The starting design was a 125-residue nanobody, modelled against a helix and the adjoining strand of a putative bacterial pterin-4-alpha-carbinolamine dehydratase. All structures and outcomes described here were computed, and none was measured in an assay.

Target sequence: MADLIPLAQARCVPRKGSDHKLGEARLAELLPQVPGWELSEGGQALLRTFRFKNYYATMAFVNALAWIAHHEDHHPDLGVHYDRAVVRFSTHDVGGLSENDFICAAKTSALTEQLP

Starting nanobody: EVQLLESGGGEVQPGGSLRLSCAASGFTIGTATVSWYRQAPGKQREWVSTIAYDGEIKYAESVKGRFTISRDNAKNTLYLQMSSLRAEDTAVYYCAKLEFIPNIRLGHFRYHFYWGQGTLVTVKP

Computed backbone of the complex, before any changes:
């Protein structure tokens, strides 16, 4: 599994305009840095399902993720179930994926490495 | 069957040059997104450069101005021209193809990297 430290250490910045939408050359750079994430919605979103033993662990993850999203001012869509969280990142202002989606995906993955 | 075969690696002095080749089979290189990556011992695999299906080219900051990616569609081959080589460029270099695989049932698609076996570049101290 790739080391997430460089991307997970980056900060989201405001993205506006379609010229911040990532092309395939940038995706080739970024996708290996977020293993376990899938492209969804025709390549316009990143999606990953995180699985847990119970609702308590699921909600602990969700609350930690909410703190990251607030701090980075870049928020996922969430599907929260008893034993899993479905996390979706996309950037509305660029009509697809921006670097912020990959930064936050990397930070989200890093949560699972830090949680007991 | 998609295959990628790198060649052209070797030992070189600092400041020297090498040209890496990646022979592709099972797909048309001129309509694919193809990349170079490298992995130094004990380090994670690092992106070096990509030439996308539409011709867009990008480089890692660490190699900009020193490395040039290109392709020869008639030979179905990807190249990496490396110059002003430094000790930190020592690594196994991999050619890769990025492919998107649609999953019609879920409205999603997955991505897949096809990797070559690698070619070793050693820049002597």
């Amino acid at each position: 599994m790739a080391d997430l430290i460089p991307l997970a250490q980056a900060r989201c910045v405001p993205r506006k305009g379609s010229d911040h939408k990532l092309g395939e050359a940038r995706l080739a750079e970024l996708l290996p840095q977020v293993p376990g994430w899938e492209l969804s919605e025709g390549g316009q979103a990143l999606l990953r399902t995180f699985r847990f033993k119970n609702y308590y662990a699921t909600m602990a993850f969700v609350n930690a993720l909410a703190w990251i999203a607030h701090h980075e001012d870049h928020h996922p869509d969430l599907g929260v179930h008893y034993d899993r969280a479905v996390v979706r990142f996309s950037t509305h202002d660029v009509g697809g994926l921006s670097e912020n989606d990959f930064i936050c995906a990397a930070k989200t993955s890093a949560l699972t490495e830090q949680l007991p | 069957e998609v295959q990628l075969l790198e060649s052209g690696g070797g030992e070189v002095q600092p400041g020297g040059s090498l040209r890496l080749s990646c022979a592709a089979s099972g797909f048309t290189i001129g309509t694919a997104t193809v990349s170079w990556y490298r992995q130094a011992p004990g380090k994670q695999r690092e992106w070096v450069s990509t030439i996308a299906y539409d011709g867009e080219i990008k480089y890692a900051e660490s190699v900009k101005g020193r490395f040039t990616i290109s392709r020869d569609n008639a030979k179905n081959t990807l190249y990496l021209q490396m110059s002003s080589l430094r000790a930190e460029d020592t690594a196994v270099y991999y050619c890769a193809k990025l492919e998107f695989i649609p999953n019609i049932r879920l409205g999603h698609f997955r991505y897949h990297f096809y990797w070559g076996q690698g070619t070793l570049v050693t820049v002597k101290p």

Residues are numbered sequentially along each chain, not by an antibody scheme. On the target helix, Glu24 formed a hydrogen bond with binder Thr33, while Ala25 and Ala28 lay against binder Thr50. The binder's framework added Tyr37, hydrogen-bonded to the backbone of target Ala28, and Trp47, which rested on target Glu29. In CDR3, Leu98, Phe100, Tyr111 and Phe113 covered a nonpolar patch made up of target Ala28, Leu31, Pro32 and Leu39. The same loop reached the strand, where binder Phe109 paired its backbone with target Leu39 and binder Arg110 formed a salt bridge with target Glu38.

Each trial made one substitution in the best binder so far, termed the parent.

## Trial 1: Tyr111→Pro

Predicted affinity rose with Tyr111→Pro, and this variant became the parent. The tyrosine had touched target Leu31 and Leu39 and hydrogen-bonded to the Leu31 backbone. Proline kept only the packing against Leu31, and binder Phe109 lost its packing against target Leu39 and Gly42. These losses do not explain the gain, although proline may have stiffened CDR3 in a favorable shape.

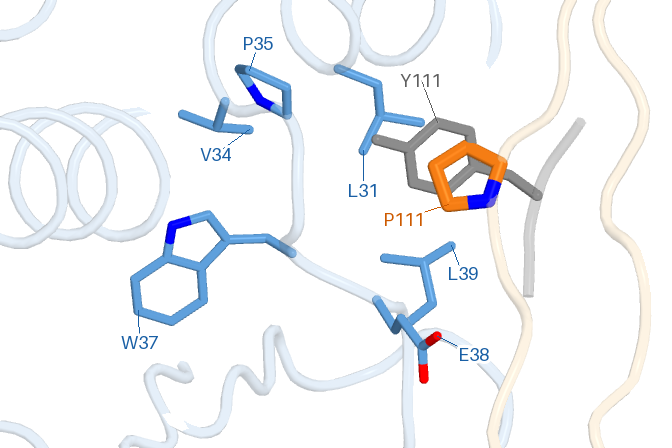
Tyr111→Pro, with the old side chain in gray, the new one in orange and target residues, including Leu31 and Leu39, in blue. The close-ups each come from a single predicted structure, whose polar contacts are dashed; the text goes by what most predictions agree on, which may be fewer bonds.

## Trial 2: Lys58→Tyr

In CDR2, Lys58→Tyr greatly weakened predicted binding. The lysine had lain against target Ala25 and Arg26, whereas the variant could not be placed reliably on the target. A rigid ring may have fitted poorly where a flexible chain had followed the helix surface.

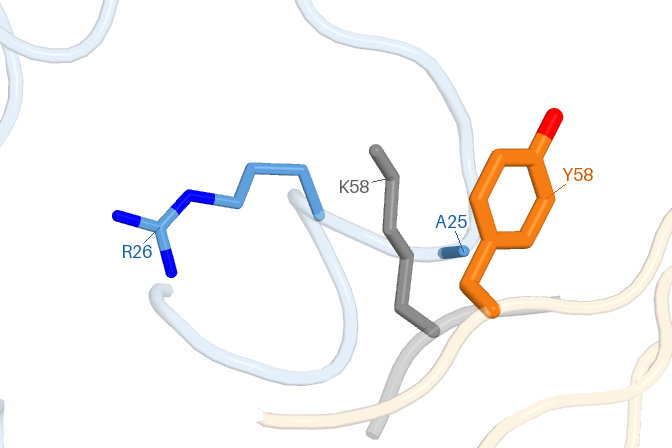
Lys58→Tyr beside target Ala25 and Arg26.

## Trial 3: His108→Gln

The His108→Gln variant was predicted to engage the target about as strongly as the parent, which was retained. In the parent, this CDR3 histidine hydrogen-bonded to target Glu38 and touched Glu38, Ser40 and Leu47. Glutamine kept only the Leu47 contact, suggesting that the hydrogen bond was dispensable.

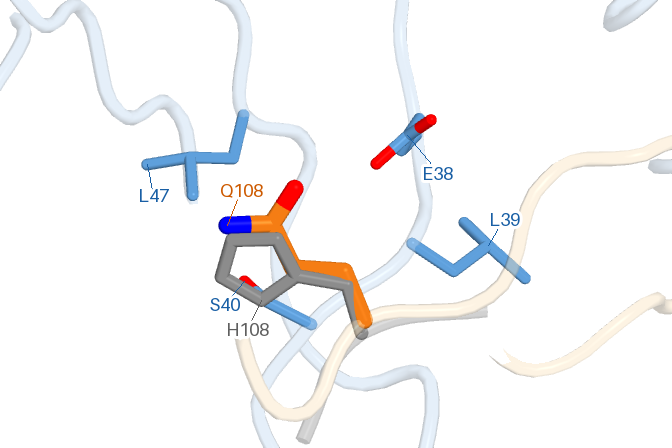
His108→Gln with target Glu38, Ser40 and Leu47.

## Trial 4: Thr33→His

Relative to the parent, Thr33→His made a far poorer predicted binder. The CDR1 threonine had both packed against and hydrogen-bonded to target Glu24, and with histidine no dependable binding mode emerged. The ring was possibly too large for a position so close to the helix.

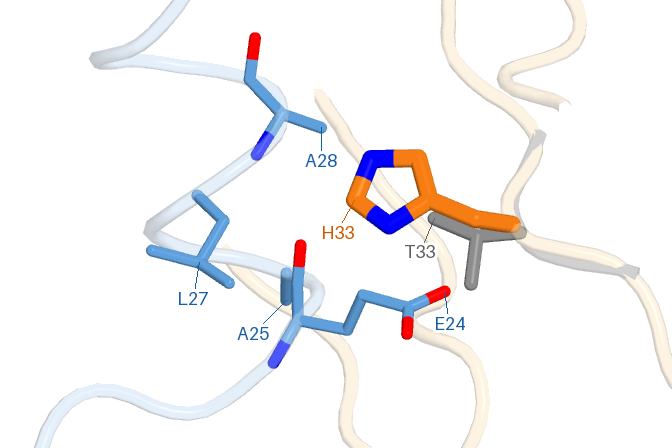
Thr33→His, superimposed on the parent's pose, with target Glu24, Ala25 and Ala28.

## Trial 5: Pro111→Phe

With Pro111→Phe, the modelled binder underperformed the parent. Phenylalanine touched target Leu31 just as proline had, but binder His108 no longer packed against target Glu38. Since tyrosine had also trailed proline, loop shape probably mattered more here than aromatic surface.

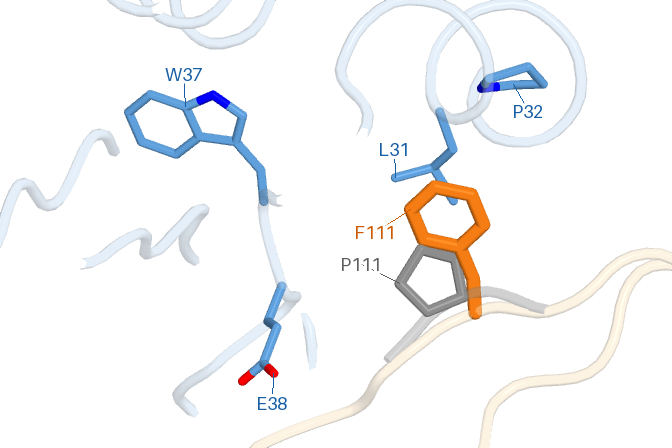
Pro111→Phe near target Leu31, Pro32 and Glu38.

## Trial 6: Thr33→Lys

Thr33→Lys severely impaired predicted binding. Threonine's hydrogen bond to target Glu24 gave way to a complex of uncertain geometry. Lysine could in principle pair with that glutamate, but any benefit of the charge appeared to be outweighed by the poor fit of a long side chain.

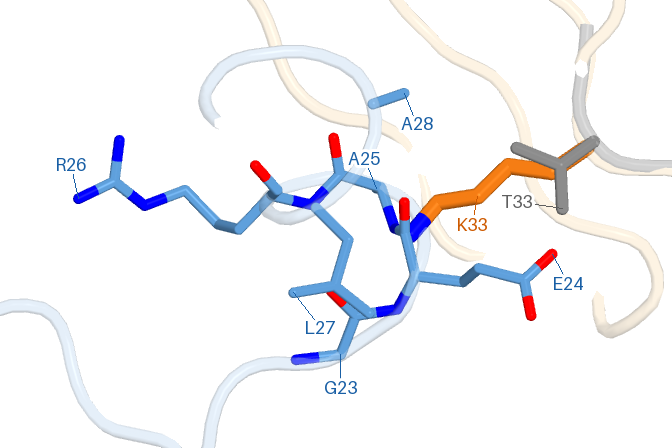
Thr33→Lys, overlaid on the parent's pose, with target residues Gly23 to Ala28.

## Trial 7: Phe113→Ile

Computed affinity fell sharply with Phe113→Ile. This CDR3 ring had spanned target Ala28 and Pro32, a helical turn apart, whereas isoleucine reached only Pro32. Binder His108 also lost its packing against target Glu38. Hydrophobicity alone seemed insufficient without the reach and flat face of the ring.

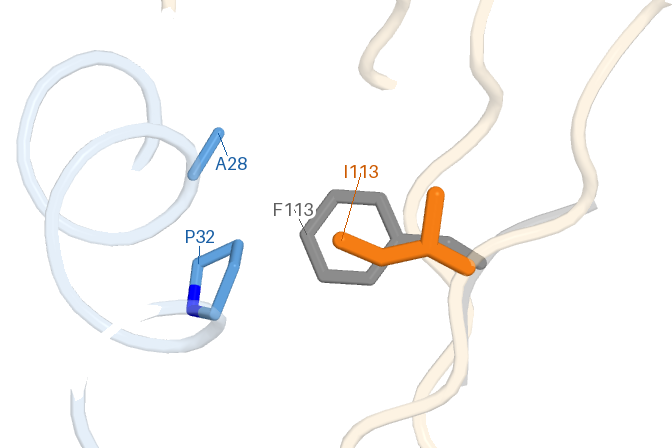
Phe113→Ile opposite target Ala28 and Pro32.

## Trial 8: Thr50→Gln

The CDR2 substitution Thr50→Gln weakened modelled binding by a wide margin. Threonine had sat against target Ala25 and Ala28, and the glutamine variant had no well-defined position on the target. Alanines allow a partner to approach closely, which probably left little room for a longer polar residue.

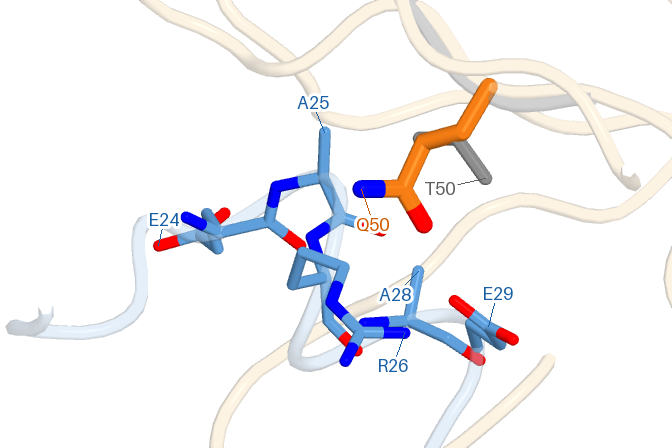
Thr50→Gln, placed on the parent's pose, with target Ala25, Ala28 and Glu29.

## Trial 9: Thr33→Asn

The Thr33→Asn variant was expected to bind far less strongly than the parent. Asparagine is close to threonine in size and could likewise donate a hydrogen bond to target Glu24, yet it gave no reliable complex. Bulk was therefore unlikely to be the whole explanation at this position, and threonine's branched shape or hydroxyl placement may have mattered.

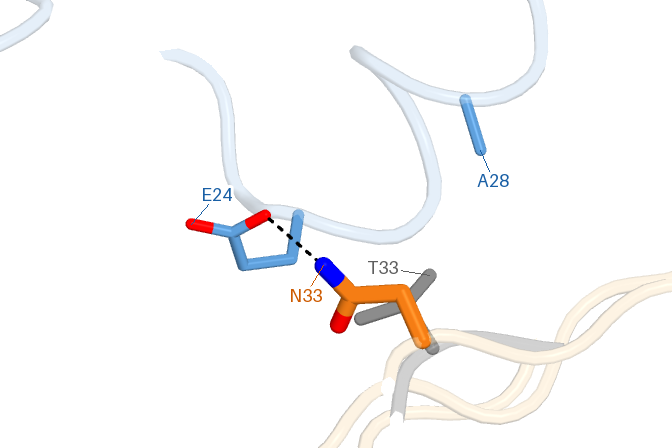
Thr33→Asn beside target Glu24 and Ala28.

## Trial 10: His108→Asp

Compared with the parent, His108→Asp gave a much poorer predicted binder. Aspartate touched target Ser40 but gave up Glu38 and Leu47. New hydrogen bonds, from binder Asn103 to target Glu38 and from the binder's Gly107 backbone to target Glu41 and Gly42, did not compensate. As neutral glutamine had been tolerated, charge repulsion from Glu38 was a plausible cause.

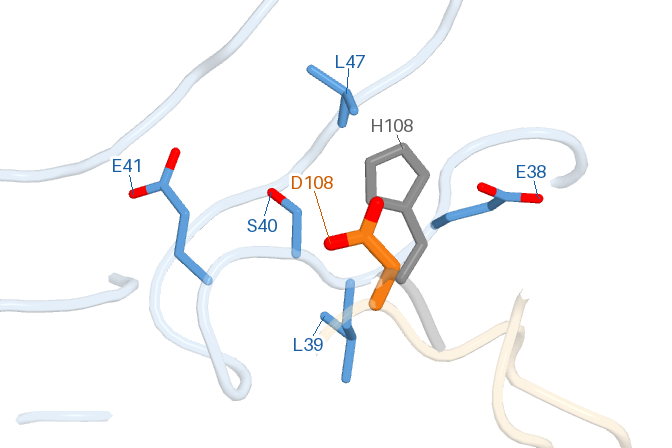
His108→Asp among target Glu38, Ser40, Glu41 and Leu47.

## Trial 11: Thr33→Gln

Carrying Thr33→Gln, the binder fell far short of the parent in the prediction. Glutamine offered a donor on a longer arm in place of the hydroxyl that had met target Glu24, but the variant could not be positioned with confidence. As with histidine, lysine and asparagine, the ability to hydrogen-bond seemed insufficient without threonine's geometry.

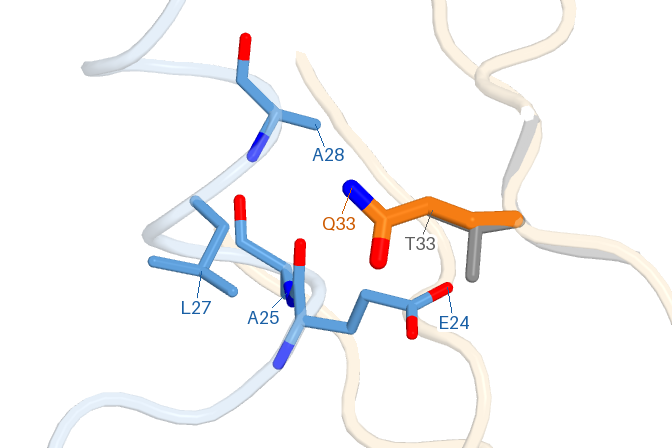
Thr33→Gln, superimposed on the parent's pose, with target Glu24, Ala25 and Ala28.

## Trial 12: Phe109→Gly

Phe109→Gly greatly impaired computed binding. The backbone pairing with target Leu39 was replaced by a backbone hydrogen bond to Glu38, and the nanobody shifted. Binder Ala52 lost contact with target Glu24 and Ala25, as did binder Glu56 with Ala25. Glycine's flexibility may have loosened the CDR3 anchor, with effects reaching CDR2.

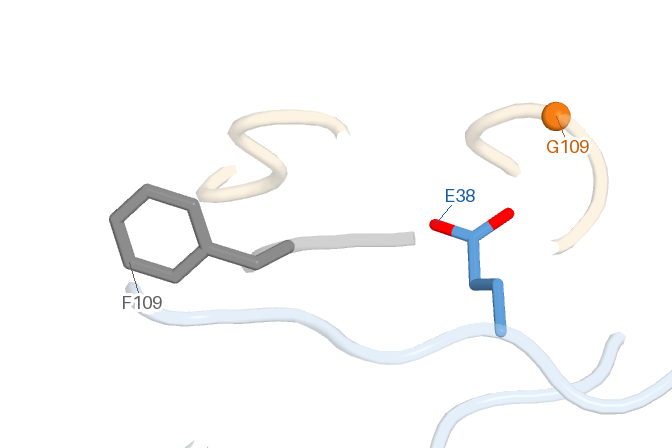
Phe109→Gly near target Glu38, with the parent overlaid on the new pose.

## Trial 13: Arg110→Tyr

Predicted affinity dropped steeply with Arg110→Tyr. Both residues lay against target Glu38, although binder His108 lost its own packing there in the variant. The contacts explained little of so large an effect. Removing a positive charge beside the glutamate may have contributed, even though this parent lacked the starting design's salt bridge.

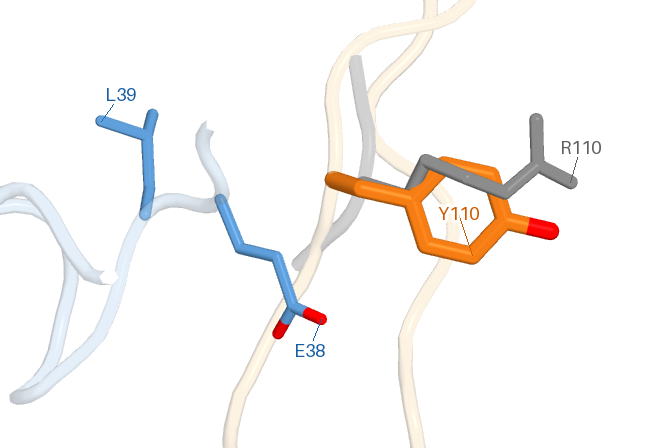
Arg110→Tyr alongside target Glu38 and Leu39.

## Trial 14: Phe100→Leu

Within CDR3, Phe100→Leu left predicted binding essentially unchanged and was not carried forward. Phenylalanine had touched target Glu24, Leu31 and Leu39, while leucine reached only Leu39. Other residues may have made up the difference: binder Leu98 now met target Glu24, and target Glu41 gained a backbone hydrogen bond with binder Gly107 and packing from Phe109.

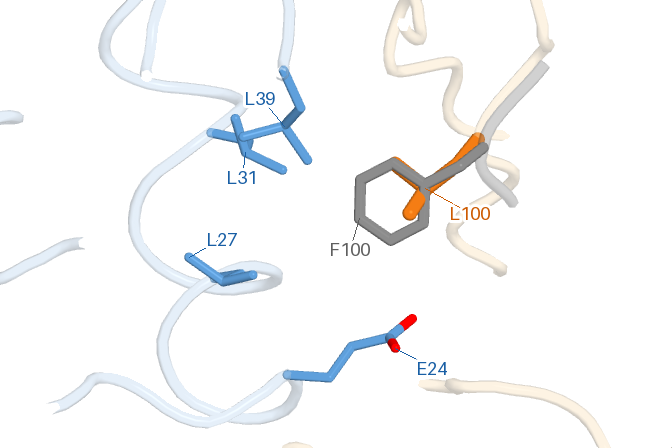
Phe100→Leu with target Glu24, Leu27, Leu31 and Leu39.

## Trial 15: His108→Arg

The His108→Arg variant was modelled as engaging the target more strongly than the parent, and replaced it. Arginine retained the contact with target Leu47 but lost those with Glu38 and Ser40, so direct contacts did not account for the gain. Attraction to the acidic surroundings would fit the series, in which a positive residue did best, histidine and glutamine were intermediate, and a negative one did worst.

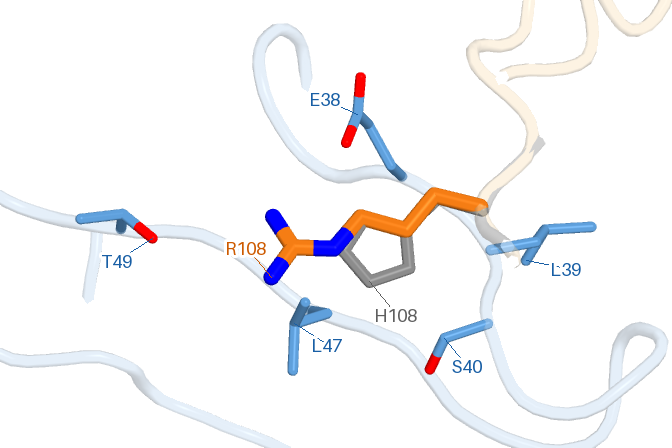
His108→Arg near target Glu38, Ser40, Leu47 and Thr49.

## Trial 16: Gly107→Asn

Gly107→Asn gave a predicted binder roughly equivalent to the parent, so glycine was kept. Both residues only grazed target Leu39, Ser40 and Glu41. A side chain at this edge of CDR3 apparently had little to grip or to collide with.

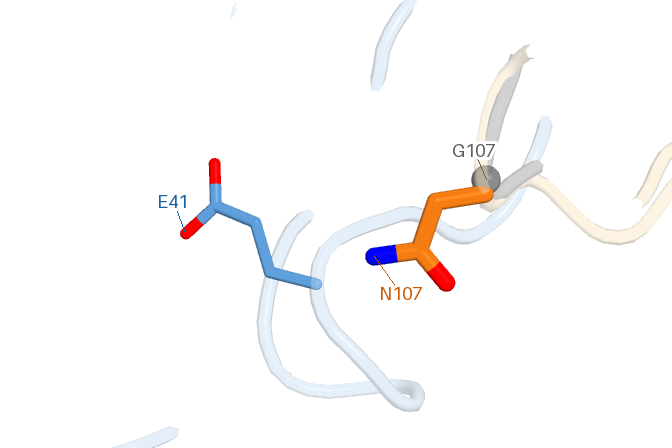
Gly107→Asn beside target Glu41.

## Trial 17: Phe109→Leu

With Phe109→Leu, the modelled binder outperformed the parent, and the substitution was kept. Leucine preserved the backbone hydrogen bond with target Leu39 and added packing against that residue. Binder Gly107 gained a backbone hydrogen bond with target Glu41, and binder Arg108 now lay against target Glu38 in a salt bridge. Leucine may have seated the loop better than phenylalanine while retaining the backbone restraint that glycine lacked.

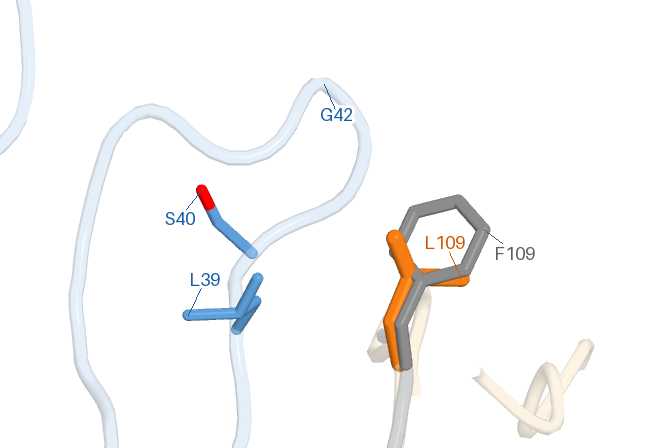
Phe109→Leu with target Leu39, Ser40 and Gly42.

## The resulting design

The best design of the series carried Tyr111→Pro + His108→Arg + Phe109→Leu. It ranked far above the start in predicted binding, and its interface was modelled with confidence.

Final nanobody: EVQLLESGGGEVQPGGSLRLSCAASGFTIGTATVSWYRQAPGKQREWVSTIAYDGEIKYAESVKGRFTISRDNAKNTLYLQMSSLRAEDTAVYYCAKLEFIPNIRLGRLRPHFYWGQGTLVTVKP

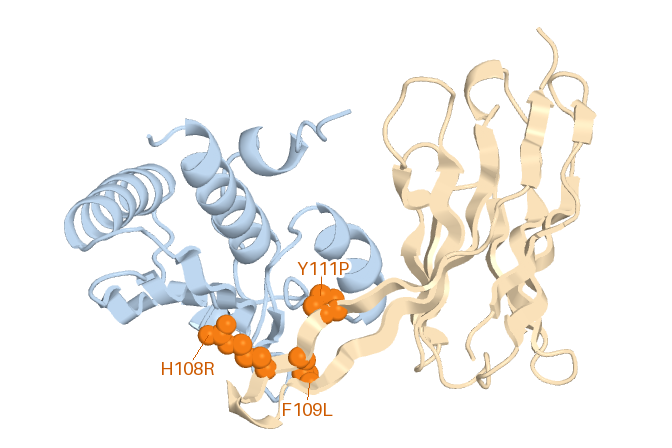
The whole final complex, with the target in pale blue, the binder in pale orange and the side chains that differ from the start as orange spheres.

Against the target helix, the predictions favored a close fit from compact residues: binder Thr33 at target Glu24, and binder Thr50 over target Ala25 and Ala28. They also preferred flexible lysine to tyrosine at binder position 58, and phenylalanine to isoleucine at 113, where the ring covered target Ala28, Leu31 and Pro32.

Along the strand, they favored arginines at binder positions 108 and 110 near target Glu38, leucine at 109 paired with target Leu39, and proline rather than an aromatic residue at 111. Binder positions 100 and 107 each tolerated the alternative tried. The changes they most disfavored were longer or differently shaped polar residues at 33 and 50, tyrosine at 58 or 110, a negative charge at 108, glycine at 109 and loss of the ring at 113.